The surface that the binder covered on the head decoration protein combined hydrophobic side chains, chiefly valines and a phenylalanine, with polar and charged ones, among them arginines, glutamines and an aspartate. The binder was a 72-residue minibinder that laid two helices across this surface. All structures and binding outcomes described here were computed, and none was measured.

Target sequence: MTKDIPYNKPSFLHWEGHPTNSRAVLTAGEAFETGELLVFTDKGYEPYKGTELTADATKAPQGVVVAIALEDAAKGGKAACIVRVATVMKDKLTGVAADAFDTGKPLAGFDAHFSRQQIALVTSVEAQRAFK

Starting binder sequence: SPEQQAELRRLYHMIQNTRNYIRYLKDIIRRIQNGELGGYSEHQLQVLIEVRDADIAFLARLRARYREVAAQ

The two are predicted to dock like this:
């Protein structure tokens, strides 16, 4: 199936720049679901498994580039993803525990990888206050 | 106007952040090509190059928008 960049706004997406800049169609290295945090591997993008990203990019081939799925994709399929310039409600992501970004948890410091791509990860409470 | 000044400031920060990310990607690509970094496949290198080029194109659009707003 040929994919165009969708313009629908999923529940985790608080804000984005223009969708033509913030979104890209990416190839799934493994199956993924809407709202999952993705990391790039030698096969394409796949869900973050807790071991792929490091704070030191010189030590691992994965985790240099990240994304968030806007659509489901089967392995080898293509799906639209958020890749830059967005604000995402991290408490609405798929498969992400409410405290996953806390110190000592698997996603602690993970937001640094998104910050390089100008993607802000906030809670829905923070997003609602900023919206006012 | 205050609104134009706020937009210029936002665009300035986006431009600087995009420049920093492009520099990060260029450095990683250079180190892979020079053999300073291992563990990257040829496919991964090609994807990093494509990401770099997409962000260079984005930077060009940001700069064009900045000039547009500054001329208002």
């Amino acid at each position: 199936m040929t994919k165009d960049i969708p313009y629908n706004k999923p529940s985790f997406l608080h804000w984005e720049g223009h969708p033509t800049n913030s979104r890209a169609v990416l190839t799934a290295g493994e199956a993924f679901e809407t709202g999952e945090l993705l990391v790039f591997t030698d096969k394409g993008y796949e869900p973050y498994k807790g071991t792929e990203l490091t704070a030191d990019a010189t030590k691992a081939p994965q985790g240099v580039v990240v994304a968030i799925a806007l659509e489901d994709a089967a392995k080898g399929g293509k799906a639209a993803c958020i890749v830059r310039v967005a604000t995402v409600m991290k408490d609405k992501l798929t498969g992400v525990a409410a405290d996953a970004f806390d110190t000592g948890k698997p996603l602690a410091g993970f937001d640094a990888h998104f910050s390089r791509q100008q993607i802000a990860l906030v809670t829905s409470v923070e997003a609602q206050r900023a919206f006012k | 106007s205050p609104e134009q000044q706020a937009e210029l400031r936002r665009l300035y920060h986006m431009i600087q952040n995009t420049r920093n990310y492009i520099r990060y990607l260029k450095d990683i690509i250079r180190r892979i090509q020079n053999g300073e970094l291992g563990g990257y496949s040829e496919h991964q290198l090609q994807v990093l190059i494509e990401v770099r080029d997409a962000d260079i194109a984005f930077l060009a659009r940001l700069r064009a928008r900045y000039r547009e707003v500054a001329a208002q």

Each trial made replacements in the current lead, the best binder so far, which at first was the starting design.

## Trial 1: Positions 14 and 24

Changing M to K at position 14 and Y to F at position 24 made predicted binding far weaker. In the binder's first helix, M14 had rested on target V85, and Y24 on target V64 and R116. The variant could not be placed reliably, leaving its contacts unknown. A charge beside valine, or the missing tyrosine hydroxyl, may have been costly.

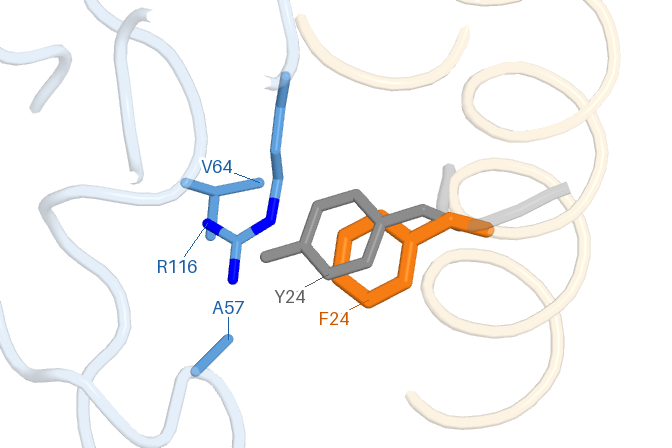
Y to F at position 24, overlaid on the earlier pose, with the old side chain gray, the new one orange and target A57, V64 and R116 blue. Dashes in these pictures mark polar contacts in a single prediction; the discussion ignores those that don't recur across predictions.

## Trial 2: Positions 17 and 21

With N to Q at position 17 and Y to F at position 21, the design scored below the current lead. Binder N17 had touched target Q118, while Y21 lay against target R116 and Q117 and hydrogen-bonded to the latter. No dependable complex emerged. Phenylalanine lacks the hydrogen-bonding hydroxyl, a plausible cause, although the longer amide at 17 could also have mattered.

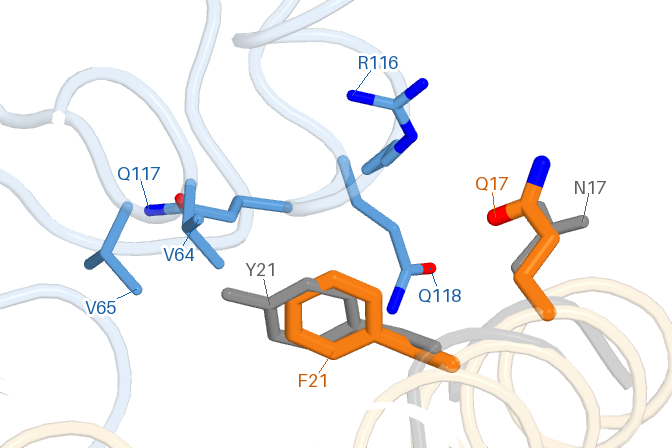
Y to F at position 21 and N to Q at position 17, overlaid near target R116, Q117 and Q118.

## Trial 3: Positions 58 and 61

The replacements F to D at position 58 and R to E at position 61 gave much weaker predicted binding. In the binder's second helix, F58 had packed against target N21, R84 and V85, and R61 had hydrogen-bonded to N21. The new arrangement was uncertain, but a small charged aspartate seemed a poor substitute for a ring spanning that patch.

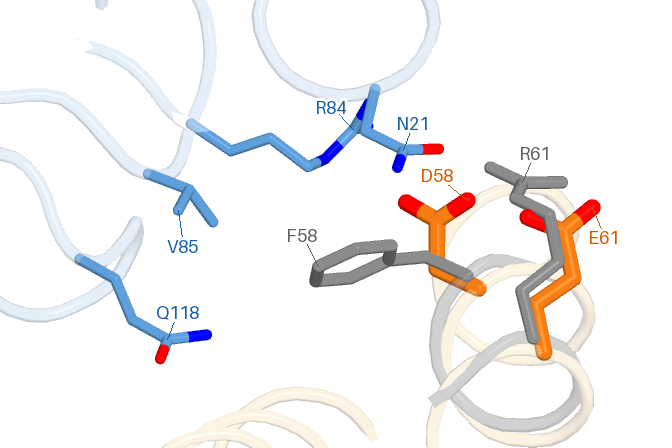
F to D at position 58 and R to E at position 61, overlaid near target N21, R84 and V85.

## Trial 4: Positions 24 and 37

Y to H at position 24, together with L to A at position 37, weakened predicted binding. Binder L37, in the connecting loop, had made no lasting target contact. The smaller, more polar histidine may have covered target V64 and R116 less well than tyrosine, though no reliable pose confirmed this.

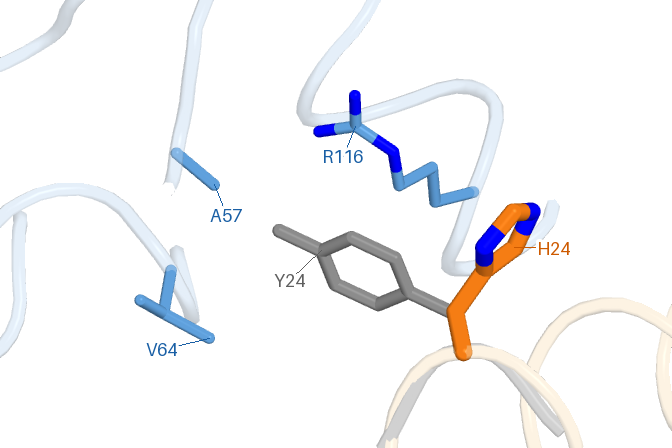
Y to H at position 24, overlaid near target A57, V64 and R116.

## Trial 5: Positions 14 and 18

A variant carrying M to W at position 14 and T to L at position 18 scored far below the current lead. Its placement was unresolved. Leucine could not supply the side-chain hydrogen bonding available to binder T18, which had bonded to target Q118, and tryptophan may have been too bulky beside target V85.

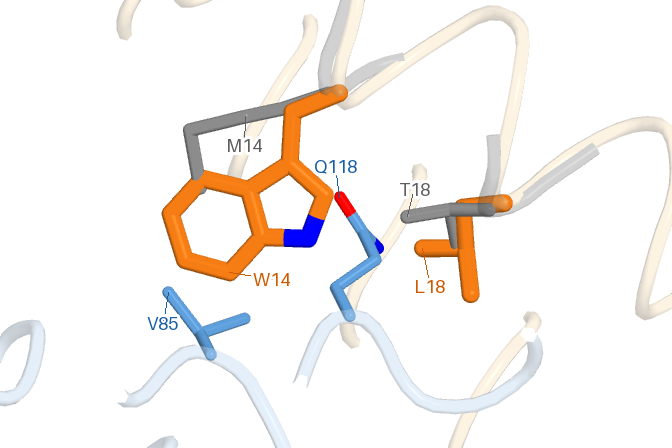
M to W at position 14 and T to L at position 18, overlaid near target V85 and Q118.

## Trial 6: Positions 25 and 48

After L to I at position 25 and L to E at position 48, predicted binding was far weaker. Binder L25 had lacked a steady target partner, and L48 had only grazed target V64 and V65. The new contacts could not be assigned, but a carboxylate beside those valines would probably lose water without gaining a partner.

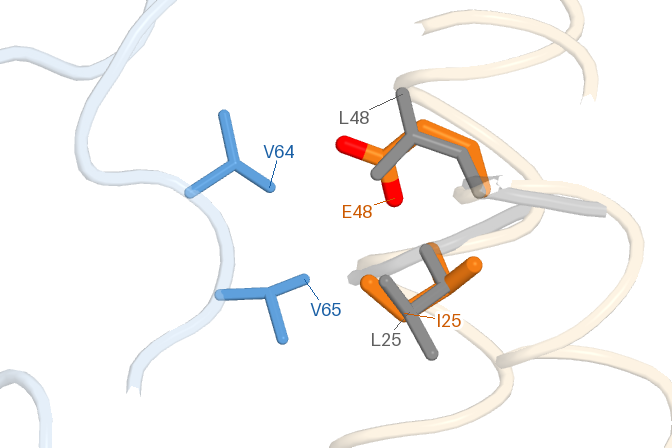
L to E at position 48 and L to I at position 25, overlaid near target V64 and V65.

## Trial 7: Positions 47 and 58

Combining V to I at position 47 with F to K at position 58 left the design far below the current lead. Binder V47 had sat against target F40. Although the variant had no trustworthy pose, lysine removed the ring at 58 and may have brought a positive charge close to target R84.

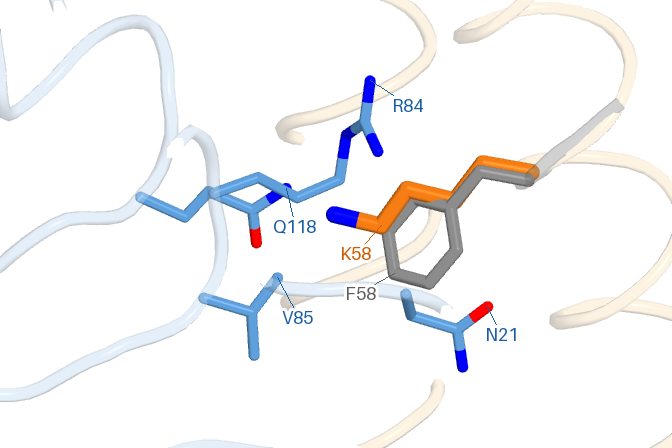
F to K at position 58, overlaid near target N21, R84 and V85.

## Trial 8: Positions 21 and 41

Y to H at position 21 and S to F at position 41 produced weaker predicted binding. Binder S41 had been a loop residue without a consistent target contact, and the variant's docking was unclear. Histidine can form hydrogen bonds, but may have been too short to reach target Q117 as tyrosine had.

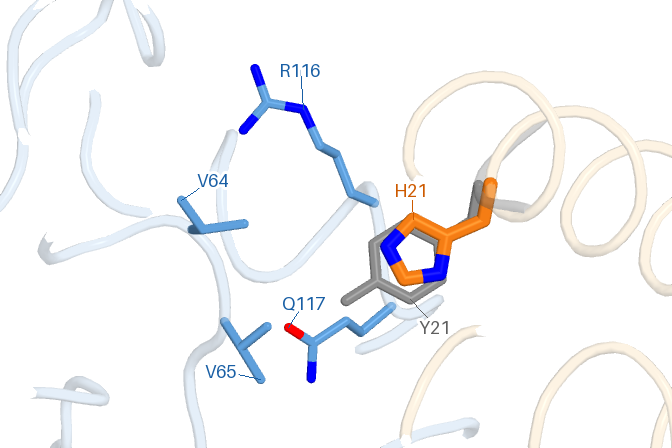
Y to H at position 21, overlaid near target R116 and Q117.

## Trial 9: Positions 17 and 21

With N to S at position 17 and Y to S at position 21, predicted binding became far weaker. No convincing complex was found. The small serines probably gave up much of the packing against target R116, Q117 and Q118, consistent with the milder losses when position 21 kept a ring.

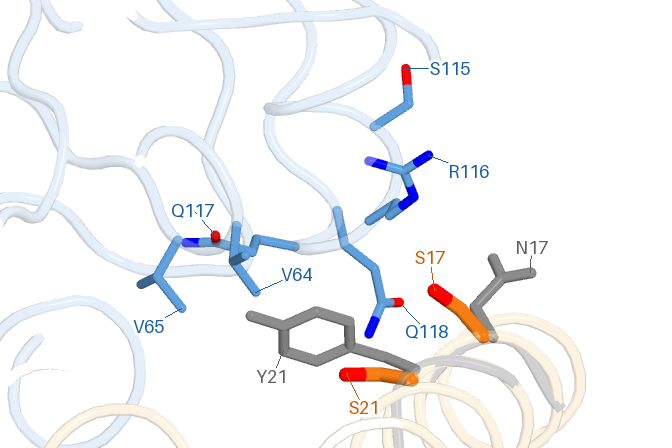
Y to S at position 21 and N to S at position 17, overlaid near target R116, Q117 and Q118.

## Trial 10: Positions 37 and 47

The pair L to Q at position 37 and V to I at position 47 scored below the current lead. Isoleucine's extra carbon may have crowded target F40, or glutamine may have altered the binder's loop. Without a reliable pose, the contacts did not settle the cause.

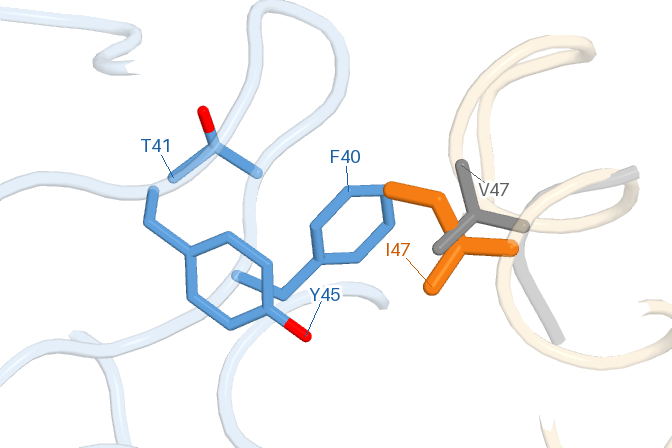
V to I at position 47, overlaid near target F40, T41 and Y45.

## Trial 11: Positions 14 and 61

Changing M to L at position 14 and R to S at position 61 weakened predicted binding. The resulting geometry was uncertain. Branched leucine may have fitted target V85 less well than flexible methionine, and serine was probably too short to reach target N21.

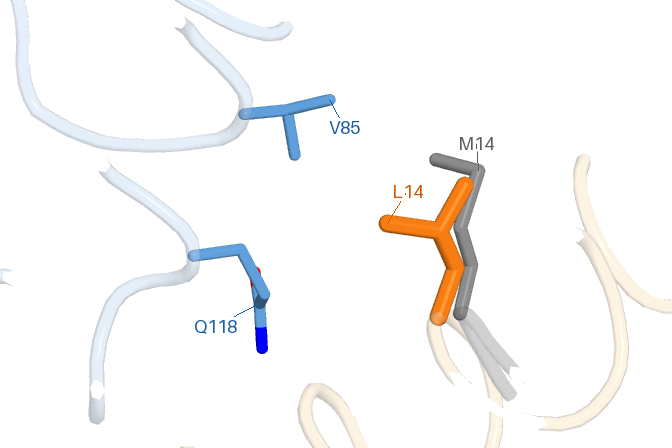
M to L at position 14, beside target V85 and Q118.

## Trial 12: Positions 25 and 48

L to D at position 25 and L to F at position 48 put the design below the current lead. Its contacts were undetermined. Aspartate may have destabilized the binder's first helix, or the rigid ring may have sat poorly against target V64 and V65. The starting design remained the current lead.

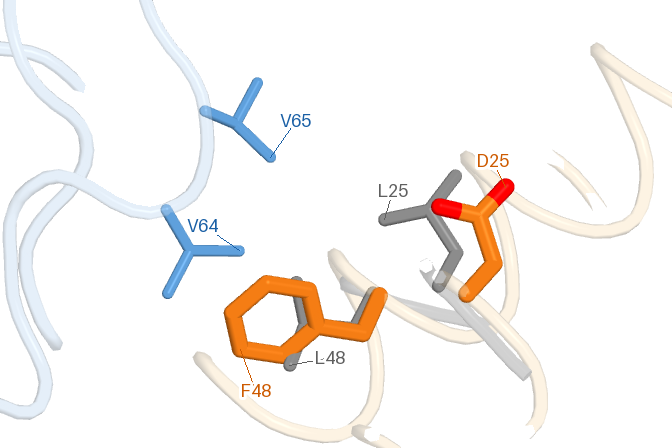
L to F at position 48 and L to D at position 25, overlaid near target V64 and V65.

## Trial 13: Positions 40 and 61

With Y to L at position 40 and R to I at position 61, predicted binding was far stronger, and this variant became the current lead. In the binder's loop, Y40 had only brushed target A60 and V64, whereas L40 packed against target P61, a nonpolar ring well suited to leucine.

Binder I61 lost the hydrogen bond to target N21 and scarcely reached that residue, so the bond appeared dispensable. Removing a positive charge from the vicinity of target R84 might have helped, but glutamate and serine had also removed it, in pairs that lost ground. Neither replacement could be credited alone.

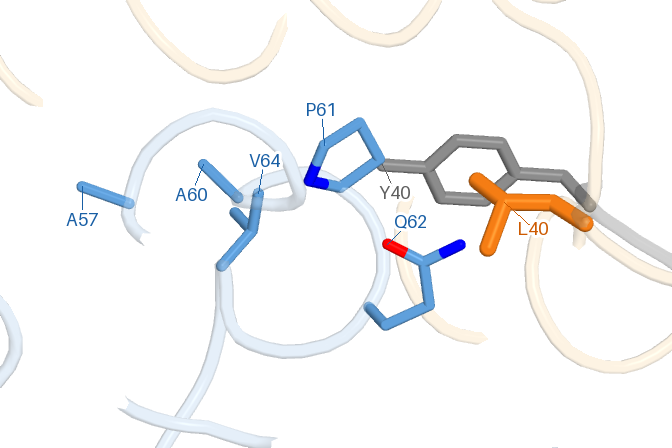
Y to L at position 40, beside target A60, P61 and V64.

## Trial 14: Positions 24 and 25

Y to W at position 24 and L to Q at position 25 scored far below the new current lead. Binder Y24 had still lain on target V64 and R116, with L25 lightly touching target V64 and V65. The variant found no clear placement. A larger ring, or a polar amide beside the valines, may have disrupted the fit.

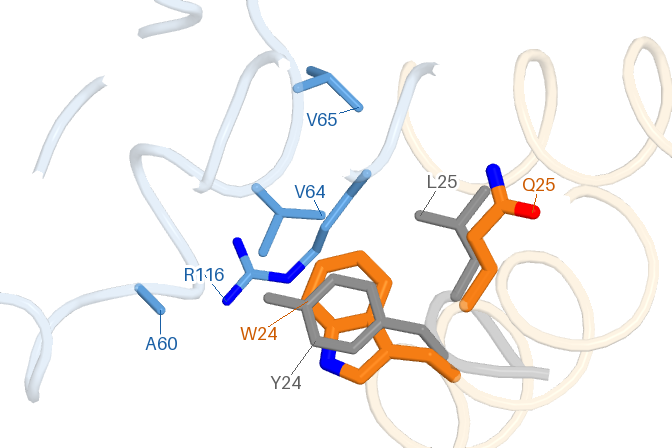
Y to W at position 24 and L to Q at position 25, overlaid near target V64, V65 and R116.

## Trial 15: Positions 21 and 40

The replacements Y to L at position 21 and L to D at position 40 made predicted binding much weaker. The modelled complex was unreliable, but both changes looked unfavorable: leucine's side chain could not hydrogen-bond to target Q117, and aspartate put a charge where binder L40 had met target P61.

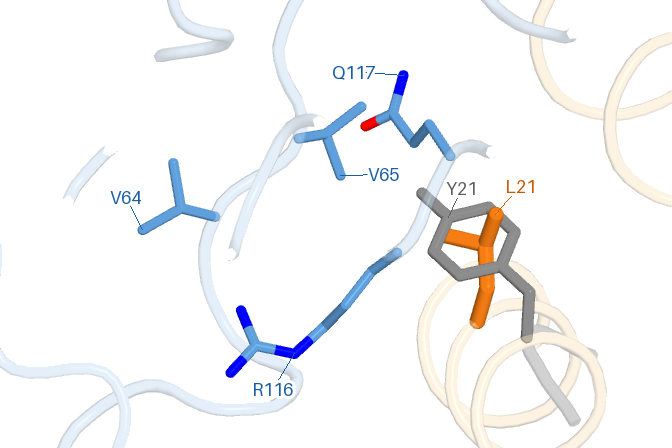
Y to L at position 21, beside target R116 and Q117.

## Trial 16: Positions 37 and 54

A design with L to M at position 37 and A to P at position 54 scored far below the current lead. Binder L37 had no persistent target contact and A54 had just skimmed target R84, so the old contacts explained little, and the new ones were uncertain. Proline, lacking a backbone hydrogen-bond donor, probably distorted the second helix near the salt bridge between binder D55 and target R84.

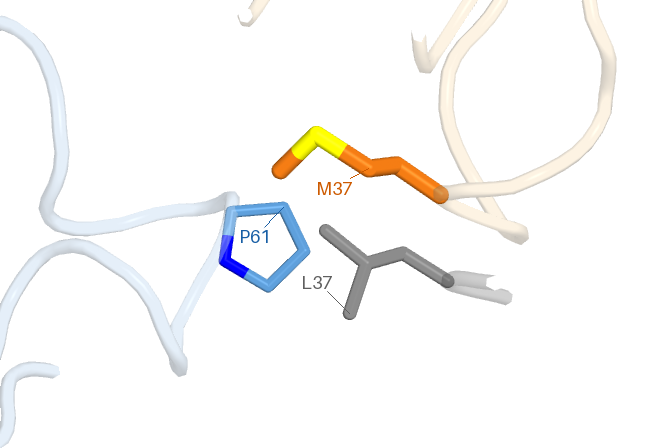
L to M at position 37, beside target P61.

## Trial 17: Positions 17 and 58

After N to Y at position 17 and F to L at position 58, predicted binding was far weaker. No firm pose was obtained. Tyrosine may have crowded target Q118, while leucine, although hydrophobic, may have lacked the broad face to cover target N21, R84 and V85.

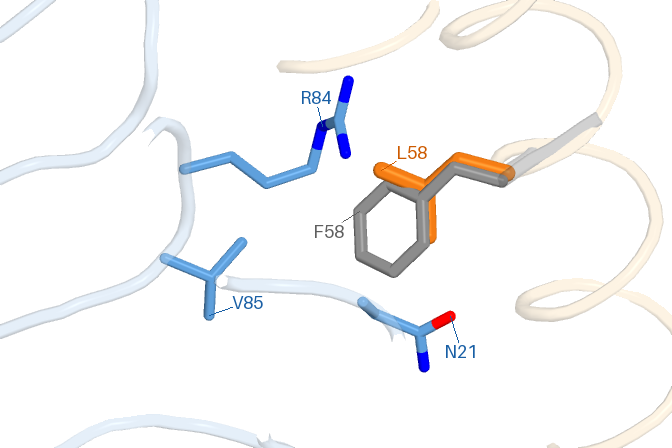
F to L at position 58, overlaid near target N21, R84 and V85.

## Trial 18: Positions 40 and 43

L to Y at position 40 and H to Y at position 43 gave a design that scored above the current lead and replaced it, keeping I61. Binder H43 had contacted target D42, whereas Y43 also reached target F40 and G44. The restored Y40 kept leucine's contact with target P61 and added V64. The larger rings plausibly covered more surface, though their contributions could not be separated. Leucine at 40 was evidently not required.

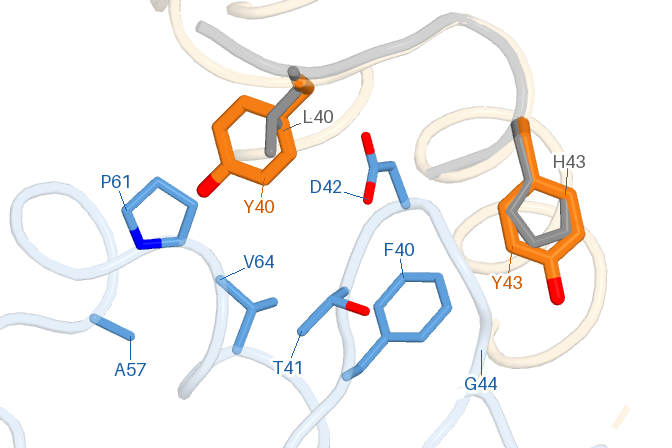
H to Y at position 43 and L to Y at position 40, beside target F40, D42, G44, P61 and V64.

## Trial 19: Positions 28 and 58

Changing I to V at position 28 and F to R at position 58 made predicted binding far weaker. Binder I28 had rested on target V64, which the shorter valine may have missed. The variant's position was unresolved, but arginine at 58, like lysine earlier, may have been repelled by target R84.

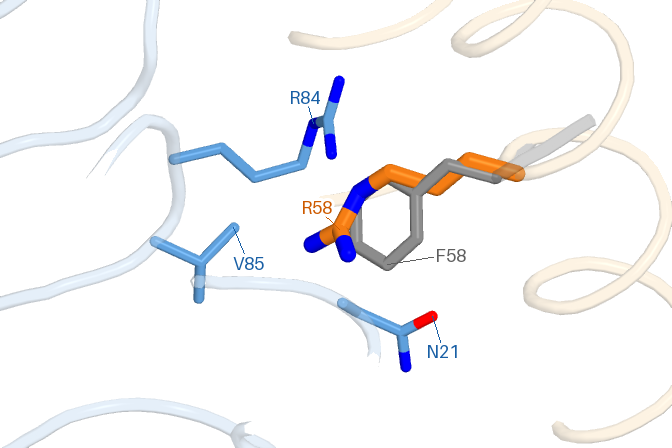
F to R at position 58, overlaid near target N21, R84 and V85.

## The resulting design

The best design came from trial 18 and scored far above the start, with a confidently predicted interface. Because position 40 had returned to tyrosine, it differed only by H to Y at position 43 and R to I at position 61.

Final binder sequence: SPEQQAELRRLYHMIQNTRNYIRYLKDIIRRIQNGELGGYSEYQLQVLIEVRDADIAFLAILRARYREVAAQ

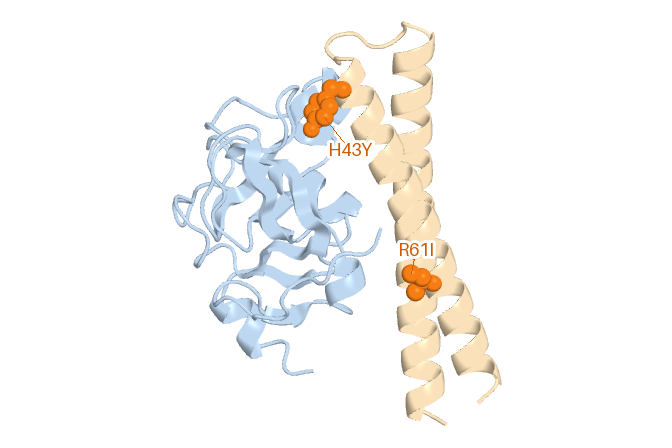
The final complex, with the target pale blue, the binder pale orange and the side chains that differ from the start as orange spheres.

Since all replacements came in pairs, preferences at single positions remained inferences. On the binder's first helix, the predictions favored methionine at 14 against target V85, compact polar residues at 17 and 18 beside target Q118, and tyrosines at 21 and 24 against target R116, with Y21 hydrogen-bonding to target Q117. Aliphatic binder residues at 28, 48 and 51 covered target V64 and V65, while the loop's L37 met target T58 and its Y40 met target P61 and V64.

On the second helix, the favored design had tyrosine at 43, glutamine at 44 and valine at 47 around target F40, aspartate at 55 paired with target R84, phenylalanine at 58 across target N21, R84 and V85, and isoleucine at 61. The predictions argued against charges at binder positions 14, 25, 40, 48 and 58, proline within the second helix, and any of the tested substitutes for Y21, Y24 or F58.